# Minibinder mutations against a Halorussus output domain protein

The target is a halobacterial output domain-containing protein from Halorussus.

Target sequence, possibly a single domain: MRVSRTALGDDDRISTRIVTAVADAEGIPPTEVTPPLYRVVDPDALNQLFETKWAASEDGPHVSFTYCGYEVTVKGAGDIVVRAADDSDQERVV

Starting binder: MKKKKKRKIEIYLPKNGKIPLSITIRGSTIKVKKLGYAPDMEKIFQIILKLFSPFDEEEREKIKKLFYKLLKKQ

Here is the predicted structure of the unmutated complex.
Amino acid sequence: MRVSRTALGDDDRISTRIVTAVADAEGIPPTEVTPPLYRVVDPDALNQLFETKWAASEDGPHVSFTYCGYEVTVKGAGDIVVRAADDSDQERVV
Amino acid sequence: MKKKKKRKIEIYLPKNGKIPLSITIRGSTIKVKKLGYAPDMEKIFQIILKLFSPFDEEEREKIKKLFYKLLKKQ
Repeated sequence: MRVSRTALGDDDRISTRIVTAVADAEGIPPTEVTPPLYRVVDPDALNQLFETKWAASEDGPHVSFTYCGYEVTVKGAGDIVVRAADDSDQERVV
Repeated sequence: MKKKKKRKIEIYLPKNGKIPLSITIRGSTIKVKKLGYAPDMEKIFQIILKLFSPFDEEEREKIKKLFYKLLKKQ
């Protein structure tokens, strides 16, 4: 069936979209993603931050964190970028 | 679950292209660096503080103290 979980429940909240993006990168259903996002970052706070009007502008916040072995970056317009955290030698800058 | 990844939460609140704040957590070390400023920083700070609710209370209190130090120095 289609991924009606978002259509059934409601919206494309940032927290839900992050889990979905990680699930897609892992090739598994979102319900199988572990650990749950709240173990890493408060999903309600994340949603609140990016649901403000100024967050949708080009000058909105960026939040980056590691989740399930991925570097997840969320930008103010709701853009979510998921990439492998072991990007060869990203420590070269850090 | 990561092998030996540094743990980092970076929060970039750009206004006019400036980075007002950076919070880096690596292992148990927490650094808060003021790089500029953003409008309505107190309101944003409360939301940001909630982002770290999964961290232990000691880490959260340290982040909170560093944030208030930065706000007072305005």

All structures here are computed models, and the binding outcomes are predictions drawn from them, not measurements.

## Lys8Phe + Tyr12Ser + Leu51Ala

This design introduces Lys8Phe + Tyr12Ser + Leu51Ala into the starting binder. Predicted call: reduced binding. Originally, binder Lys8 grazes target residues 64–66, and binder Tyr12 rests on target His62 and pairs with its backbone. On the binder's helix, Leu51 packs against target Val41, Ala45 and Leu46 and shares a backbone hydrogen bond with Asp42. The variant has no reliable pose, so contacts cannot assign blame. The starting binder remains the current lead.

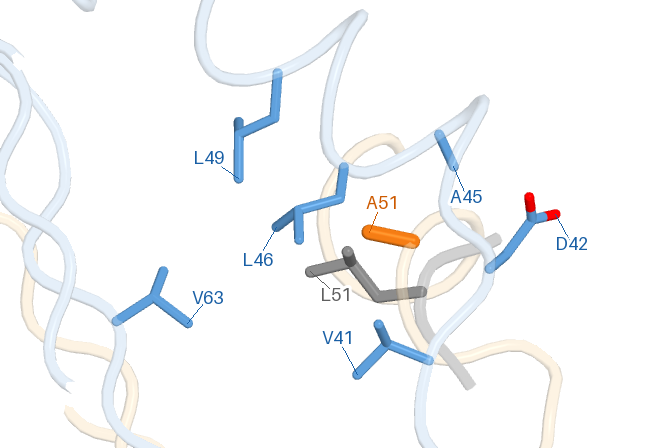
Leu51Ala near target Val41, Asp42, Ala45 and Leu46, with the old side chain gray, the new one orange and target residues blue. The close-ups each come from a single predicted structure, whose polar contacts are dashed; the text follows the consensus of the predictions, so the two can differ.

## Ile9His

When Ile9His enters the current lead, predicted binding declines. Ile9, on the binder's first strand, lightly touches target Val40, Val63, Ser64 and Phe65. The variant cannot be placed confidently, but polar histidine plausibly suits this mostly hydrophobic patch poorly.

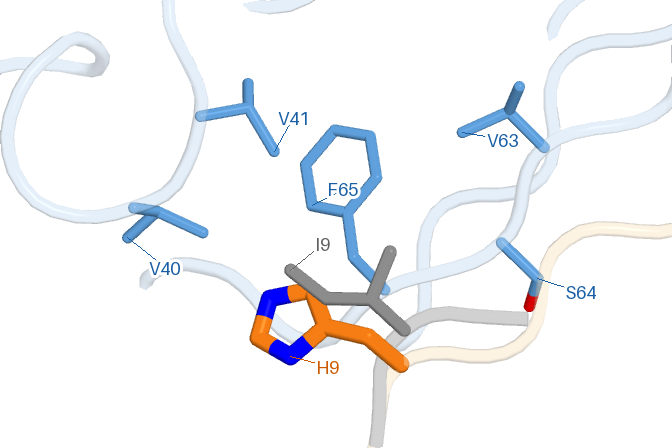
Ile9His beside target Val40, Val63 and Phe65.

## Lys8Glu + Tyr12Leu + Lys50Arg

Set against the current lead, Lys8Glu + Tyr12Leu + Lys50Arg is indistinguishable in predicted binding. Binder Arg50, like lysine, packs against target Ala45 and hydrogen-bonds to Gln48. However, the pose shifts: binder positions 8 and 12 disengage, and their strand loses contacts with target Pro61, Val63 and Ser64. The contacts do not explain why this costs nothing. The mutations are not kept.

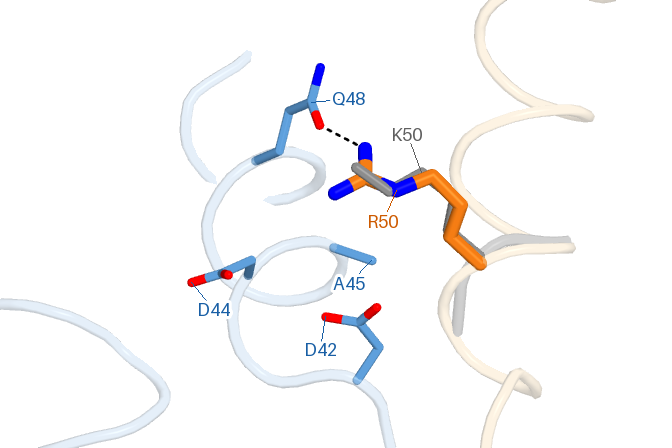
Lys50Arg beside target Ala45 and Gln48.

## Met1Asn + Pro14Phe + Lys15Arg

The binder receives Met1Asn + Pro14Phe + Lys15Arg, and the predicted outcome is an improvement. Binder Pro14 lies against target Asp59 and Gly60, whereas Phe14 reaches Asp59 and His62. Binder Arg15 now brushes target Asp59, while position 1 stays out of contact. Aromatic packing against histidine may help, although no mutation is isolated. This design becomes the current lead.

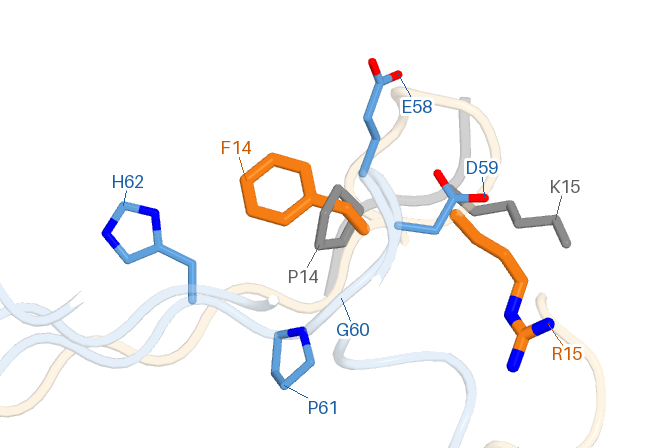
Pro14Phe + Lys15Arg near target Asp59, Gly60 and His62.

## Asn16Lys + Pro54Phe

For Asn16Lys + Pro54Phe, the predicted binding call is unchanged relative to the current lead. Both sit in binder loops. Position 16 keeps its hydrogen bond to target Asp59, which involves backbone. Binder Phe54 trades proline's contacts with target Arg39, Val40 and Val41 for Tyr38 and Asp42, perhaps an even exchange. Neither mutation is kept.

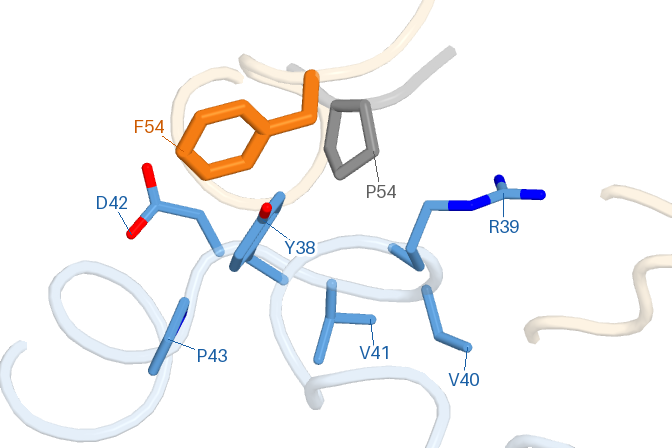
Pro54Phe beside target Tyr38 through Pro43.

## Arg26Lys + Leu51Tyr

This design carries Arg26Lys + Leu51Tyr. Predicted call: greatly reduced binding. Binder Arg26 has no lasting target contact, while Leu51 sits against Ala45 and Leu46 of the target. Bulky tyrosine may crowd that spot, but there is no dependable pose to check. The current lead stands.

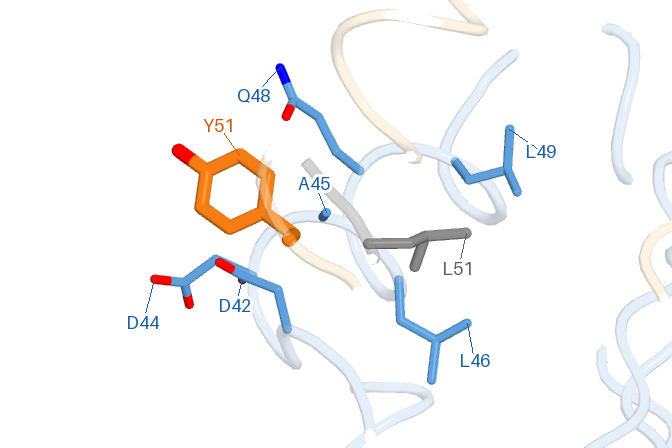
Leu51Tyr laid onto the earlier pose, near target Asp42, Ala45 and Leu46.

## Tyr12Arg + Leu51Asp + Pro54Arg

When Tyr12Arg + Leu51Asp + Pro54Arg is introduced, predicted binding declines. The replaced binder residues contact target His62, the Ala45–Leu46 patch and Arg39 through Val41, respectively. Charges may be costly on these partly nonpolar surfaces, though the variant's placement is uncertain. All three are dropped.

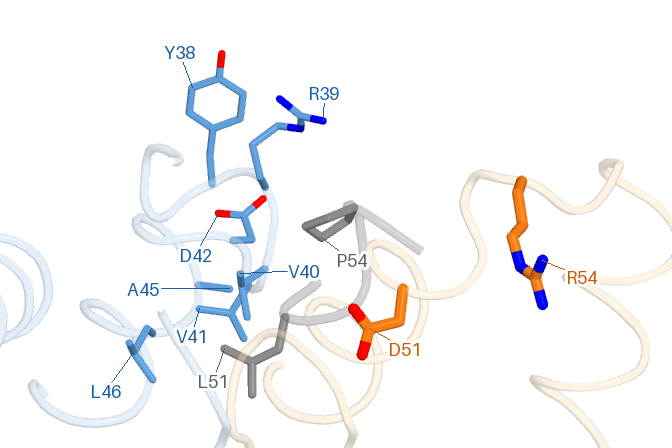
Leu51Asp + Pro54Arg laid onto the earlier pose, near target Arg39, Val41, Asp42 and Leu46.

## Ile9Leu + Pro20Val

Compared with the current lead, Ile9Leu + Pro20Val is far superior in predicted binding. Binder Ile9 packs against target Phe65, and Leu9 adds Val41, suggesting that its shape fits the hydrophobic patch better. Binder position 20 makes no steady contact either way, but valine may stabilize the second strand, where it sits. Either could contribute, and both carry forward.

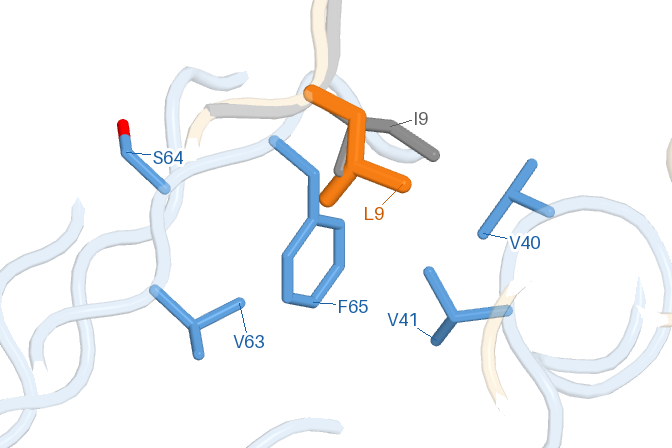
Ile9Leu beside target Val41 and Phe65.

## Leu13Pro + Arg15Gln + Asn16Glu

The binder takes Leu13Pro + Arg15Gln + Asn16Glu, and the predicted outcome is a steep decline. Binder position 13 leaves target Trp54 and Pro61 for Asp59, while positions 15 and 16 lose target Trp54 and Asp59, respectively. Contacts with target Val63, Thr66 and Glu71 also disappear. Proline may distort the strand, and glutamate may be repelled by the target's acidic loop. The current lead stays.

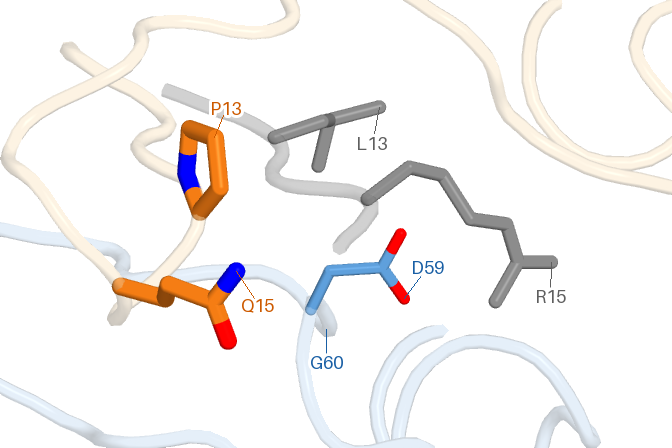
Leu13Pro + Arg15Gln near target Asp59 and Gly60, with the old binder laid onto the new pose.

## Lys8Glu

For Lys8Glu, the predicted binding call is unchanged. In the current lead, binder Lys8 has a backbone hydrogen bond with target Thr66 and a salt bridge with Glu71. Glu8 only skims target residues 64–66, so the salt bridge appears dispensable. Lysine is retained.

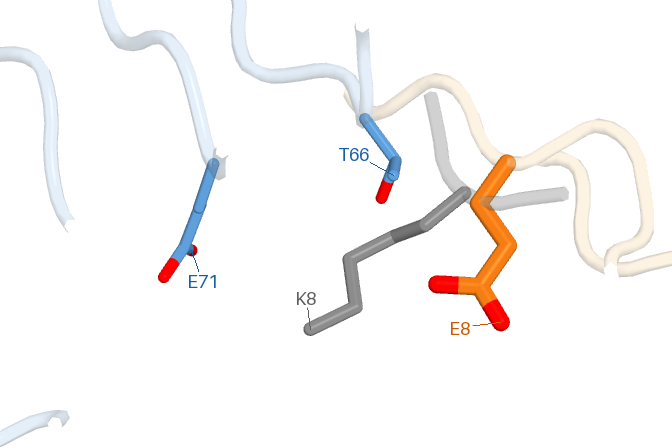
Lys8Glu near target Thr66 and Glu71.

## Lys8Tyr

This design carries Lys8Tyr. Predicted call: essentially no effect on binding. Binder Tyr8 lies across target Ser64, Phe65 and Glu71, with a hydrogen bond to Glu71 replacing the salt bridge. The position seems to accept varied chemistry, and the current lead is unchanged.

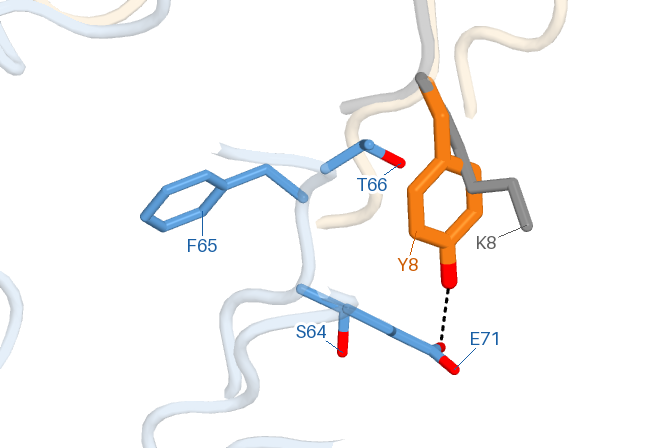
Lys8Tyr beside target Ser64, Phe65 and Glu71.

## Leu51Ala

When Leu51Ala alone enters the current lead, predicted binding improves greatly. Binder Ala51 gives up leucine's packing against target Ala45 and Leu46 but keeps the backbone hydrogen bond with Asp42. Binder Lys50 now settles against target Asp42 and Ala45, and binder Lys8 against target Thr66. The smaller side chain may let the helix seat better, at least in this background. This becomes the current lead.

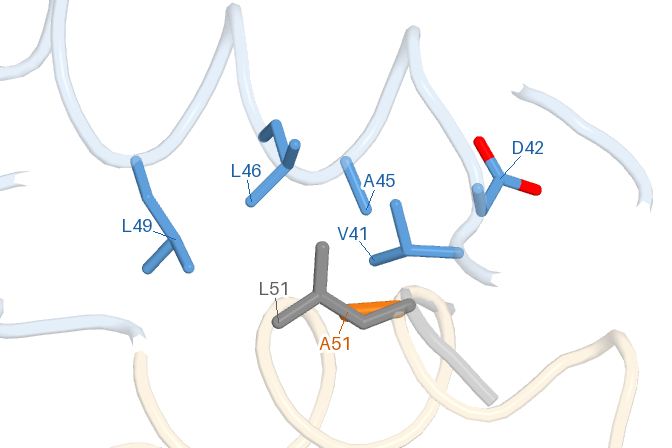
Leu51Ala near target Asp42, Ala45 and Leu46.

## Asn16Asp

Set against the current lead, Asn16Asp is far inferior in predicted binding. The binder loop loses its hydrogen bond to target Asp59 and brings a negative charge close to target Glu58. Binder Leu9 also loses target Val41 and Phe65. Repulsion is a likely cause, consistent with the earlier decline of the Glu16 design and tolerance of the Lys16 design. Asparagine stays.

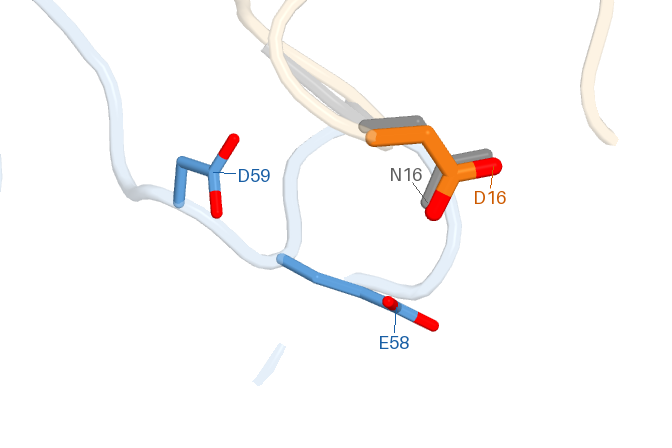
Asn16Asp beside target Glu58 and Asp59.

## Lys34Leu + Ile44Ala

The binder receives Lys34Leu + Ile44Ala, and the predicted outcome is a large decline. Position 34, on its third strand, has no steady target contact before or after. On its helix, Ala44 still touches target Trp54 but offers less hydrophobic surface than isoleucine. Binder Leu9 again loses its packing. Poorer cover of the tryptophan could be responsible, as could an effect of Leu34 on the fold. Neither is kept.

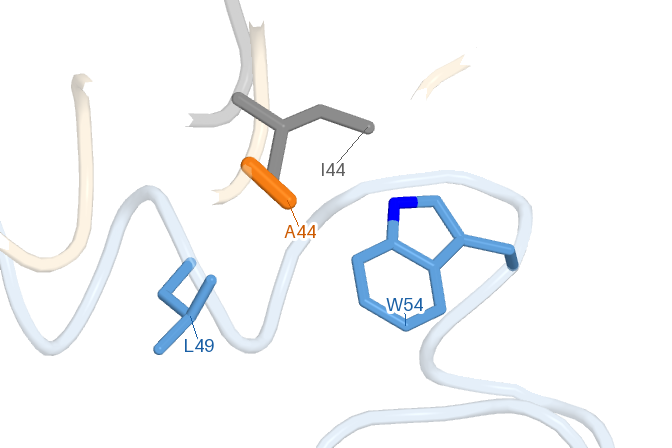
Ile44Ala near target Leu49 and Trp54.

## Ile11Glu + Leu13Gln + Arg15Tyr

For Ile11Glu + Leu13Gln + Arg15Tyr, predicted binding is much weakened relative to the current lead. Before mutation, binder Ile11 meets target Leu49 and Val63, binder Leu13 meets target Trp54 and Gly60, and binder Arg15 grazes target Asp59. No trustworthy pose emerges, but polar side chains at 11 and 13 probably spoil hydrophobic packing. The design is set aside.

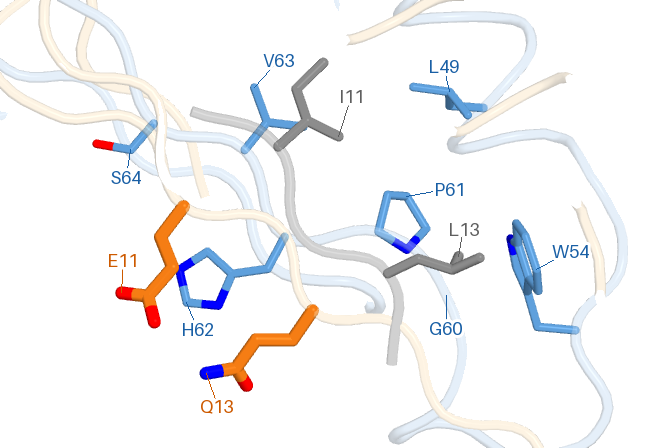
Ile11Glu + Leu13Gln laid onto the earlier pose, near target Leu49, Trp54 and Val63.

## Lys8Phe + Tyr12Ser

This design carries Lys8Phe + Tyr12Ser. Predicted call: about the same binding. Binder Phe8 packs against target Ser64 and Phe65, giving up lysine's bonds to Thr66 and Glu71. Binder Ser12 keeps the backbone pairing with target His62, which needs no ring. Together with Ala51, these mutations set the starting binder back, so their effect apparently depends on the surrounding sequence. The current lead stands.

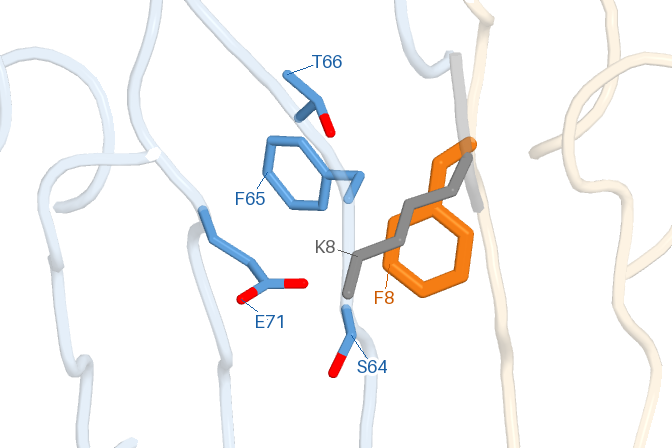
Lys8Phe beside target Ser64, Phe65, Thr66 and Glu71.

## Lys5Glu + Lys8Phe + Tyr12Ser

When Lys5Glu + Lys8Phe + Tyr12Ser is introduced, predicted binding holds steady. Binder loop position 5 makes no lasting contact with either charge. Binder Phe8 and Ser12 preserve the backbone hydrogen bonds to target Thr66 and His62, again suggesting that these side chains matter little. The mutations are not carried forward.

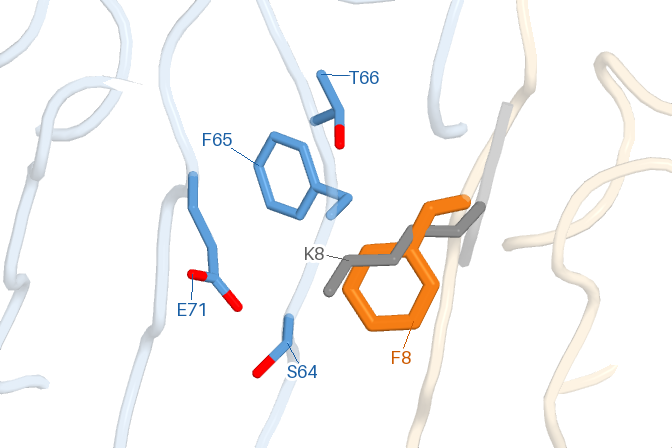
Lys8Phe near target Ser64, Phe65 and Thr66.

## Met1Asn + Ile9Leu + Pro14Phe + Lys15Arg + Pro20Val + Leu51Ala

The best design combines these mutations. Its interface is modelled confidently, and its predicted binding is far better than the starting binder's.

Final sequence: NKKKKKRKLEIYLFRNGKIVLSITIRGSTIKVKKLGYAPDMEKIFQIILKAFSPFDEEEREKIKKLFYKLLKKQ

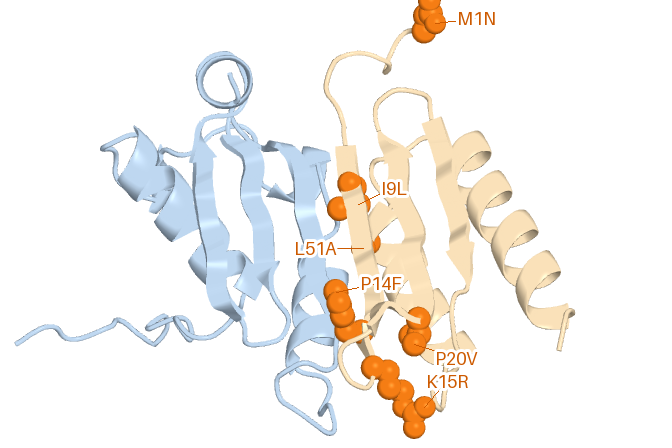
The final complex, with the target pale blue, the binder pale orange and mutated side chains as orange spheres.

## What this target wants from a binder

The predictions favor a binder strand whose positions 8, 10, 12 and 14 pair through the backbone with target Thr66, Ser64, His62 and Gly60. Side chains at 8 and 12 can vary, while those at 9, 11 and 13 are best hydrophobic: leucine against target Val41 and Phe65, isoleucine against Leu49 and Val63, and leucine against Trp54. Binder Phe14 and Val20 accompany gains, although, like Leu9, neither is tested alone.

On the binder's helix, the favored model has Ile44 against target Trp54, and Ile47 and Ile48 against target Leu49. Small Ala51 and nearby Ser53 of the binder hydrogen-bond to target Asp42.

The predictions argue against an acidic residue at binder position 16, near target Glu58 and Asp59, and against histidine at 9. Less certainly, because the mutations come in groups, they disfavor polar residues at 11 and 13, proline at 13, alanine at 44, and tyrosine or aspartate at 51.